User: The site on this Nudix hydrolase domain-containing protein from Bacillales mixes exposed hydrophobic side chains with charged and polar groups. How can a minibinder cover the greasy parts while giving the polar ones partners or access to water?

The target is: MGQIVKQKVLAYITRKNEGKTELLVFSHKDHPQAGLQVPGGGVEDDELLIDALYREIEEETGLKRDELQLQGKLHKQMYYSEDRSKYYERNFFHLALKRPVENEWDYTVESDGKDDGLRFHFEWRPIEEASKLAADMDNAVDWLEQA

The starting binder, of 69 residues, is: SKWIELSLSLAKENMSEKDFKSIEKVILKMVGKPYDEIVKYIDSSNISKNAKKEGKKYLYEGWLAQFPQ

Backbone model:
Amino acid sequence: MGQIVKQKVLAYITRKNEGKTELLVFSHKDHPQAGLQVPGGGVEDDELLIDALYREIEEETGLKRDELQLQGKLHKQMYYSEDRSKYYERNFFHLALKRPVENEWDYTVESDGKDDGLRFHFEWRPIEEASKLAADMDNAVDWLEQA
Amino acid sequence: SKWIELSLSLAKENMSEKDFKSIEKVILKMVGKPYDEIVKYIDSSNISKNAKKEGKKYLYEGWLAQFPQ
Repeated sequence: MGQIVKQKVLAYITRKNEGKTELLVFSHKDHPQAGLQVPGGGVEDDELLIDALYREIEEETGLKRDELQLQGKLHKQMYYSEDRSKYYERNFFHLALKRPVENEWDYTVESDGKDDGLRFHFEWRPIEEASKLAADMDNAVDWLEQA
Repeated sequence: SKWIELSLSLAKENMSEKDFKSIEKVILKMVGKPYDEIVKYIDSSNISKNAKKEGKKYLYEGWLAQFPQ
């Protein structure tokens, strides 16, 4: 079968704060109507999902691979994109923060692609309150509690 | 340990004997370590670039098999 399904990765980055597990989420500073999201993006040709995951995290958050501890893969979702009238394979991964970071920060995306220069605002949400993310990005939150 | 065994089995089946033997020695030193520590150890090892590239592919596939697909 020669059909290629476009693959995407999504990062559930967590920290412990006062005994609670919190999820890193962001909003677009210039487009608040886009809603809250988690870091992620497309997988390039010949790129392992894990390599794409760390690349997208660094590009979008500034967090480097050695600042994160990979915990595992949570779930695979076949997500229907209405704009493209097709399914994408979304791969959700769990990473734990290794060091303290700010409770919120702004970051300007640094990439070779069309997302370069986008301005993101990062904040933390308790996982119990991490519902209603844009584009069904909270699809795998229940697997965090089982992990 | 079970996912490492799967990774090594996949590597043995799909890599040249020379490259497999080199990556096998590197990976076996890291049994019990987290995935990313093994990747770092492979990258710093004195083996061919192809053994590193293919070895990391099969390491990843074995690691991934632990989780729901």

Expert: All structures and binding effects discussed here are computed, not measured. At the start, binder Trp63 lies against target Ile50, Leu70, Gly72 and Phe93, with binder Tyr35, Tyr60, Leu64 and Phe67 packing around it. Binder Asp36 forms a hydrogen bond with target Tyr54 and a salt bridge with target Arg65. Each variant is made from, and compared with, the template, meaning the best design so far.

User: What do K57V, W63S and F67W do?

Expert: The variant is predicted to bind far worse. It has no reliable placement on the target, so its new contacts are unknown. Serine probably cannot cover the hydrophobic patch under binder Trp63, but the mutations beside target Leu48 and Lys73 may also contribute.

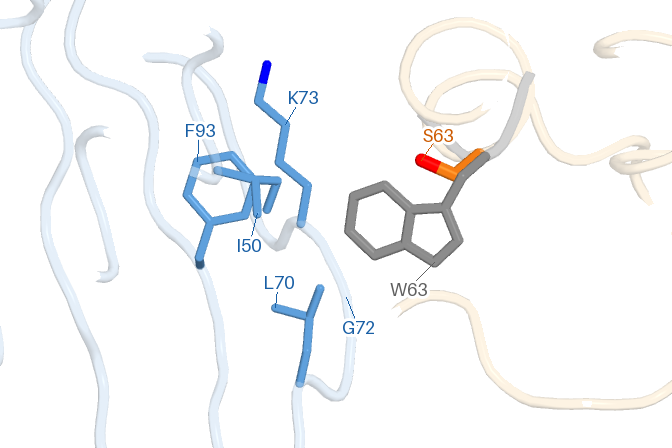
W63S is overlaid on the template's pose near target Ile50, Leu70, Gly72, Lys73 and Phe93, with the old side chain gray, the new one orange and target residues blue. Only one of the repeated predictions is pictured each time, with dashes for its possible hydrogen bonds; only those that persist from model to model count as bonds in the text.

User: What about K56M, Y60R and P68R?

Expert: They give a predicted loss, and the binding arrangement becomes uncertain. Binder Tyr60 rests against target Leu48 and Ile50, whereas Lys56 and Pro68 only graze the target. Arginine may be a poor neighbour for that greasy pair, or for the target's positive Lys73.

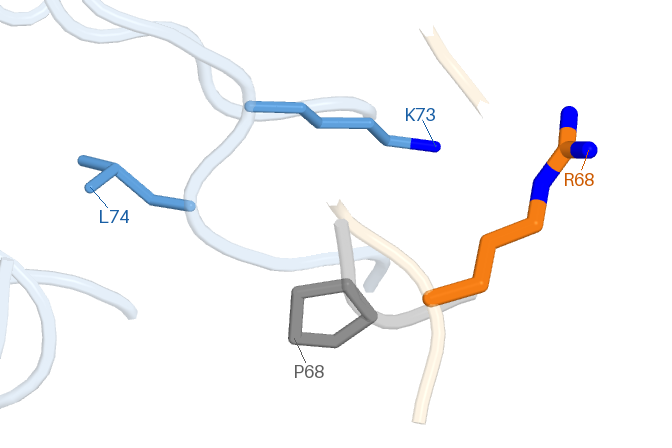
P68R is overlaid on the template's pose beside target Lys73 and Leu74.

User: And D36E, F67I and Q69L?

Expert: These are computed to be strongly unfavorable, with no dependable pose. They alter the binder's salt-bridging aspartate, its ring against target Gly72 and Lys73, and its terminal residue, which has a backbone hydrogen bond with target Lys76. Their effects cannot be separated.

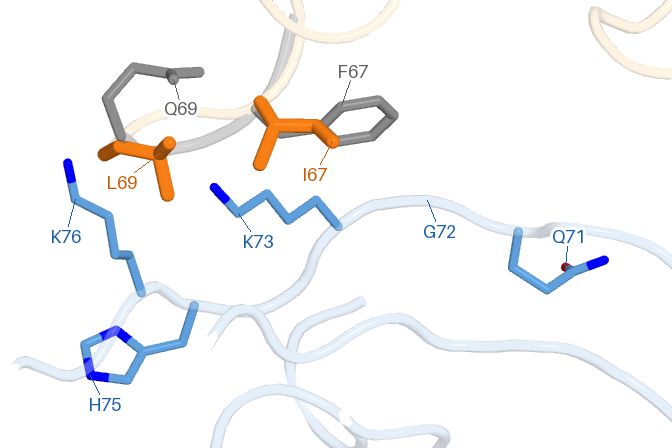
F67I and Q69L are overlaid on the template's pose near target Gln71, Gly72, Lys73, His75 and Lys76.

User: How do K56I and Q69W fare?

Expert: The pair is predicted to destabilize the complex. Binder Lys56 only brushes target Leu48, and the backbone bond from binder Gln69 to target Lys76 need not require glutamine. With the new pose unresolved, the contacts leave this loss unexplained.

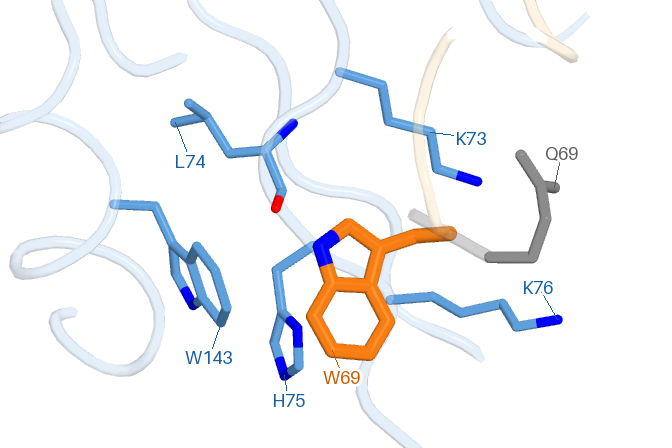
Q69W is shown with target Lys73, Leu74, His75, Lys76 and Trp143.

User: What happens with E13K and D36E?

Expert: There is a large predicted loss, and no clear placement. Binder Glu13 has no lasting target contact, while Asp36 engages target Tyr54 and Arg65. Glutamate keeps the charge but adds a methylene, which may misalign those bonds. Both variants containing D36E fare badly, though neither isolates it.

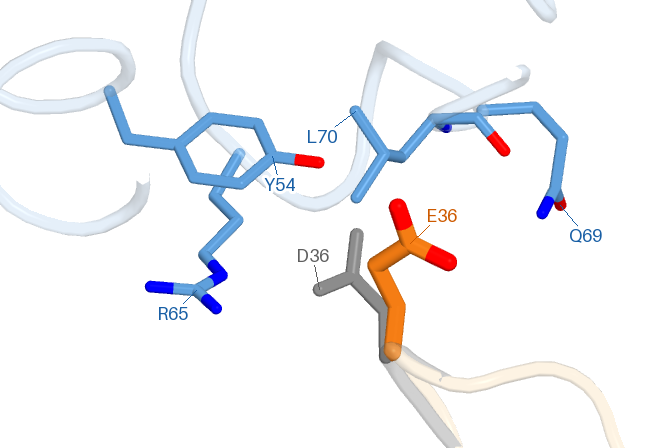
D36E is overlaid on the template's pose near target Tyr54, Arg65, Gln69 and Leu70.

User: What about L6I and P34D?

Expert: This variant is predicted to bind better and becomes the template. Binder Pro34, in a loop, hardly reaches target Gln69, whereas aspartate hydrogen bonds to it, as proline's side chain cannot. That plausibly helps, although L6I, off the interface in helix 1, may share the credit.

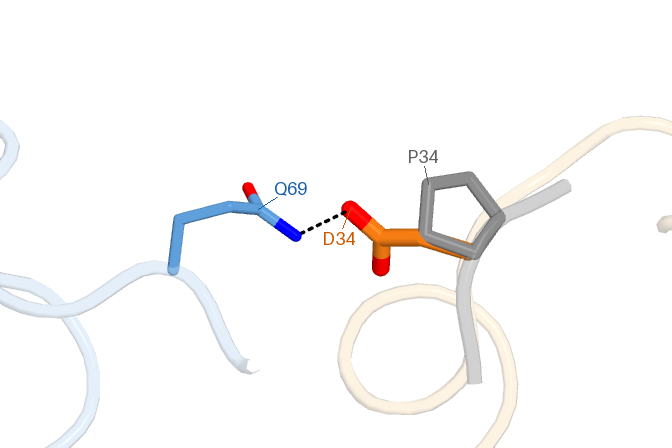
P34D is shown beside target Gln69.

User: And Y35A with Y60G?

Expert: They are predicted to be very harmful, leaving the pose undefined. In the template, binder Tyr35 covers target Ile50 and Leu70, and binder Tyr60 covers target Leu48 and Ile50. Removing both rings probably uncovers that surface, and glycine may also loosen helix 4.

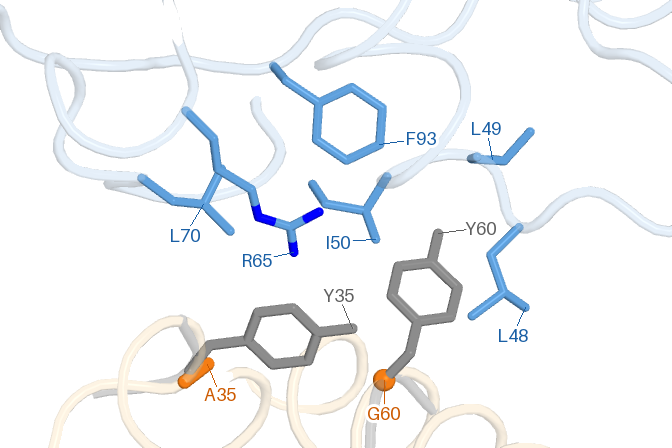
Y60G and Y35A are overlaid on the template's pose near target Leu48, Leu49, Ile50, Arg65, Leu70 and Phe93.

User: What do V39L and F67K do?

Expert: Binding is predicted to be much worse, with no trustworthy arrangement. Lysine replaces the ring lying against target Gly72 and Lys73, possibly bringing like charges together. Binder Val39 skims target Arg65, so a larger leucine could also crowd the salt bridge there.

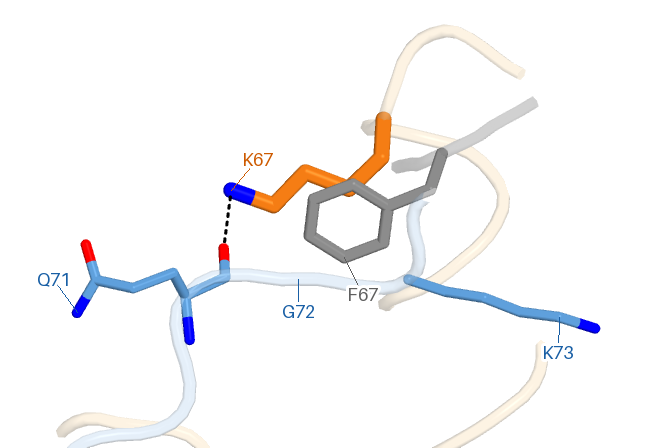
F67K is shown with target Gln71, Gly72 and Lys73.

User: How about K25E, G55A and G62V?

Expert: The combination is computed to be highly unfavorable and cannot be placed reliably. None of the original residues holds a target contact, so the interface offers no explanation. Side chains added at the two glycines might disturb how helix 4 fits within the binder.

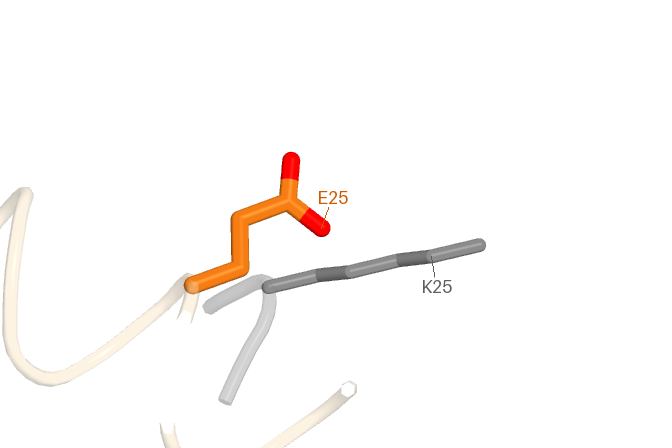
K25E is overlaid on the template's pose, with no target residue close enough to draw.

User: And Y35G with K56R?

Expert: These are predicted to destabilize the complex greatly, and the pose is again uncertain. Arginine preserves the charge near target Leu48, while glycine removes the ring covering target Ile50 and Leu70. Losing binder Tyr35 seems the likelier cause, consistent with the variant containing Y35A.

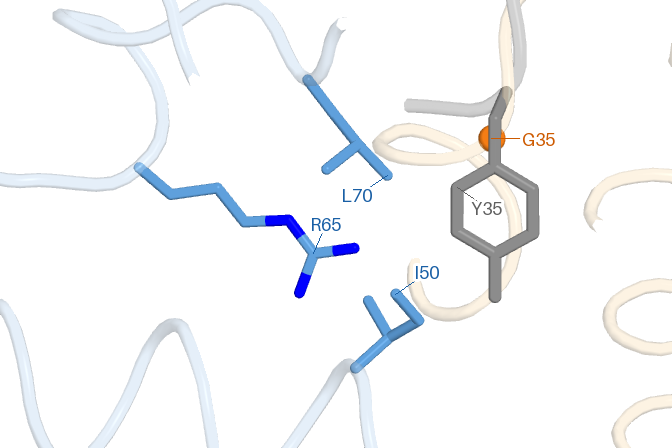
Y35G is shown with target Ile50, Arg65 and Leu70.

User: What comes of N46D, E61K and G62V?

Expert: A large predicted loss follows, without a settled pose. These binder positions lack steady target contacts in the template. G62V recurs from another poor variant, suggesting that valine fits badly there, but this remains an inference.

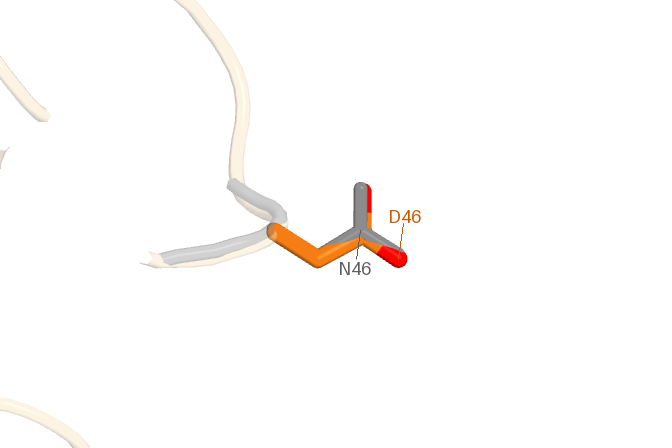
N46D is overlaid on the template's pose, with no target residue within drawing range.

User: What about D34K and K53L?

Expert: The variant is predicted to bind far worse, and its placement is unclear. In the template, binder Asp34 hydrogen bonds to target Gln69, and binder Lys53 pairs with target Asp46. Lysine's charged side chain cannot accept a hydrogen bond and leucine cannot form a salt bridge, so either mutation could matter.

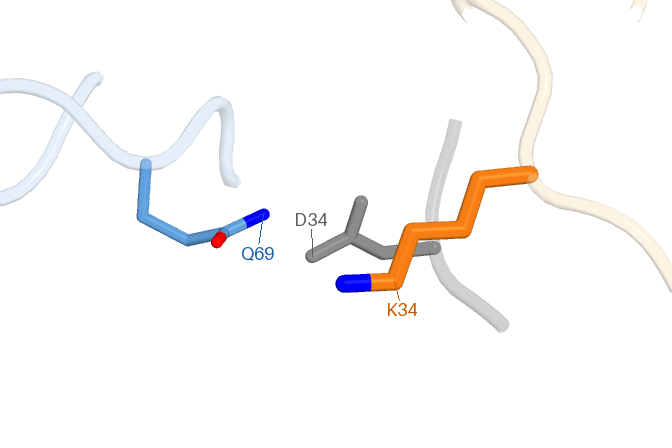
D34K is shown beside target Gln69.

User: What do W3Y and Y60E do?

Expert: They bring a large predicted gain, making this the template. Binder Tyr60 lies against target Leu48 and Ile50; glutamate keeps those contacts, adds target Leu49, and hydrogen bonds to the backbone of Leu49 and Ile50. Its carboxylate probably satisfies exposed amide groups at the start of a target helix, which arginine and glycine could not do.

Elsewhere, binder Leu64 gains contact with target Phe93, while binder Asp34 loses its bond to target Gln69 and binder Tyr35 leaves target Leu70. Binder position 3 stays off the interface, so Y60E is the likelier contributor, though it is not isolated.

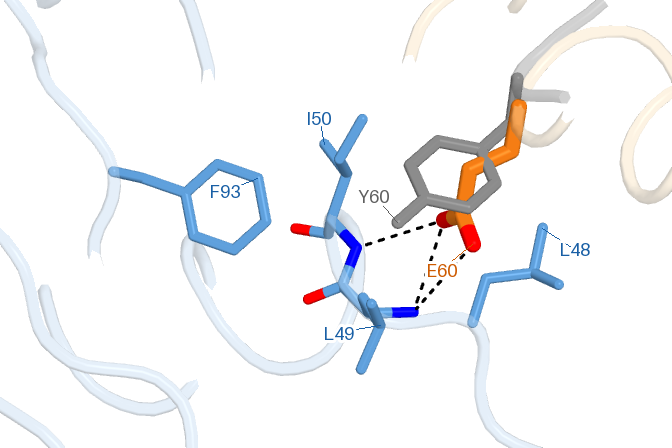
Y60E is shown with target Leu48, Leu49, Ile50 and Phe93.

User: And I23F, N46D and E61K?

Expert: Together they are predicted to be helpful, and all carry forward into the template. None has a steady target contact before or after, so contacts do not explain the gain. Since N46D and E61K are tolerated here, suspicion for their earlier loss falls further on G62V, although the templates differ.

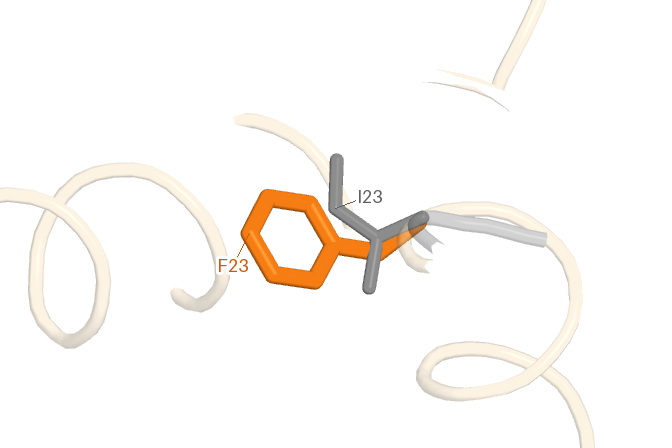
I23F is shown with no target residue near enough to draw.

User: How do E54I and Q66R fare?

Expert: They are computed to be unfavorable. Both sit in binder helix 4, without lasting target contacts in either form. They make the binder more positive, but the cause of the loss is unclear.

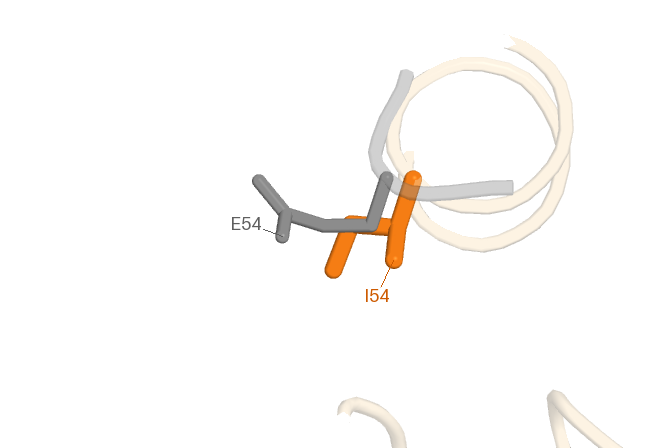
E54I is shown with no target residue in drawing range.

User: What about S7L and L10I?

Expert: This pair is predicted to bind worse. Neither the old nor the new side chains engage the target, so any effect is presumably indirect, perhaps through the packing of binder helix 1.

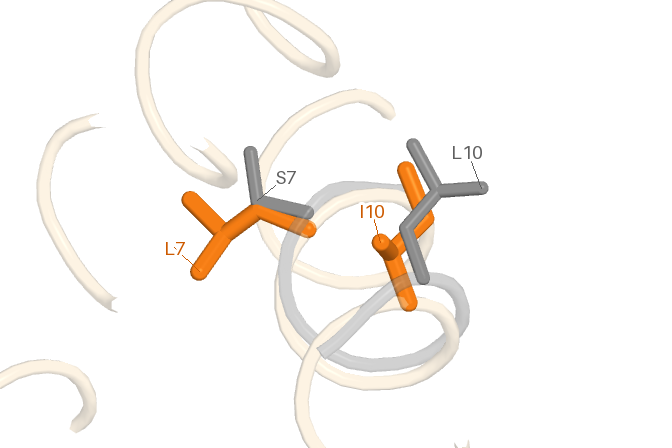
S7L and L10I are shown with no target residue close enough to draw.

User: And L10I with K25E?

Expert: Predicted binding is about unchanged, and the template stays. Both binder positions remain off the interface. Their apparent harmlessness points toward S7L and the glycine replacements in the earlier losses, without proving either responsible.

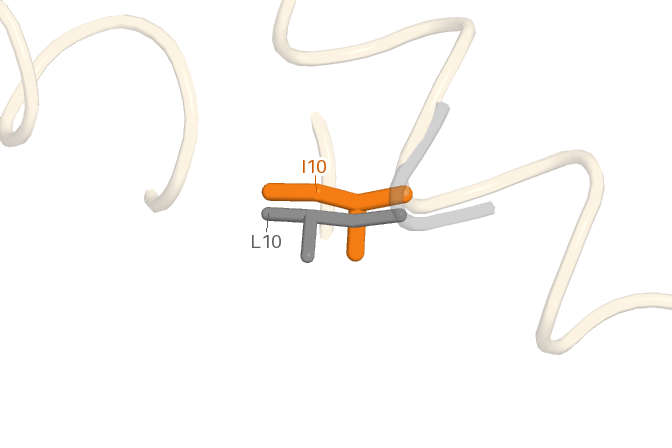
L10I is shown with no target residue near enough to include.

User: Which design is best overall?

Expert: It carries W3Y, L6I, I23F, P34D, N46D, Y60E and E61K, and is predicted to bind far better than the start. Its interface is confidently modelled, with binder Asp34 again bonding to target Gln69 and binder Tyr35 again reaching target Leu70.

Its sequence is: SKYIEISLSLAKENMSEKDFKSFEKVILKMVGKDYDEIVKYIDSSDISKNAKKEGKKYLEKGWLAQFPQ

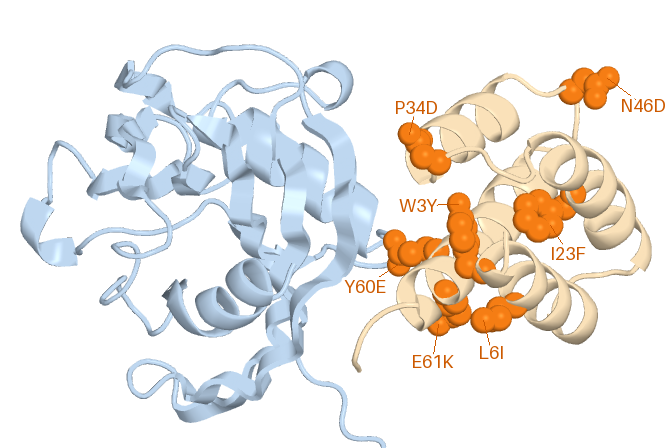
The final complex shows the target in pale blue and the binder in pale orange, with side chains that differ from the start as orange spheres.

User: What does this target want from a binder?

Expert: The predictions favor a hydrophobic centre, with binder Trp63 over target Ile50, Leu70, Gly72 and Phe93. Around it, they favor rings at binder positions 35 and 67, and leucine at 64 against target Lys73 and Phe93.

At the edges, they favor well-placed carboxylates: binder Glu60 for the backbone of target Leu49 and Ile50, binder Asp36 for target Tyr54 and Arg65, and binder Asp34 for target Gln69.

Because the mutations come in groups, the warnings are tentative. In the binder, the predictions argue against stripping the rings from 35, 63 or 67, lengthening Asp36, placing positive charge at 34, 60 or 67, and replacing Gly62 with valine.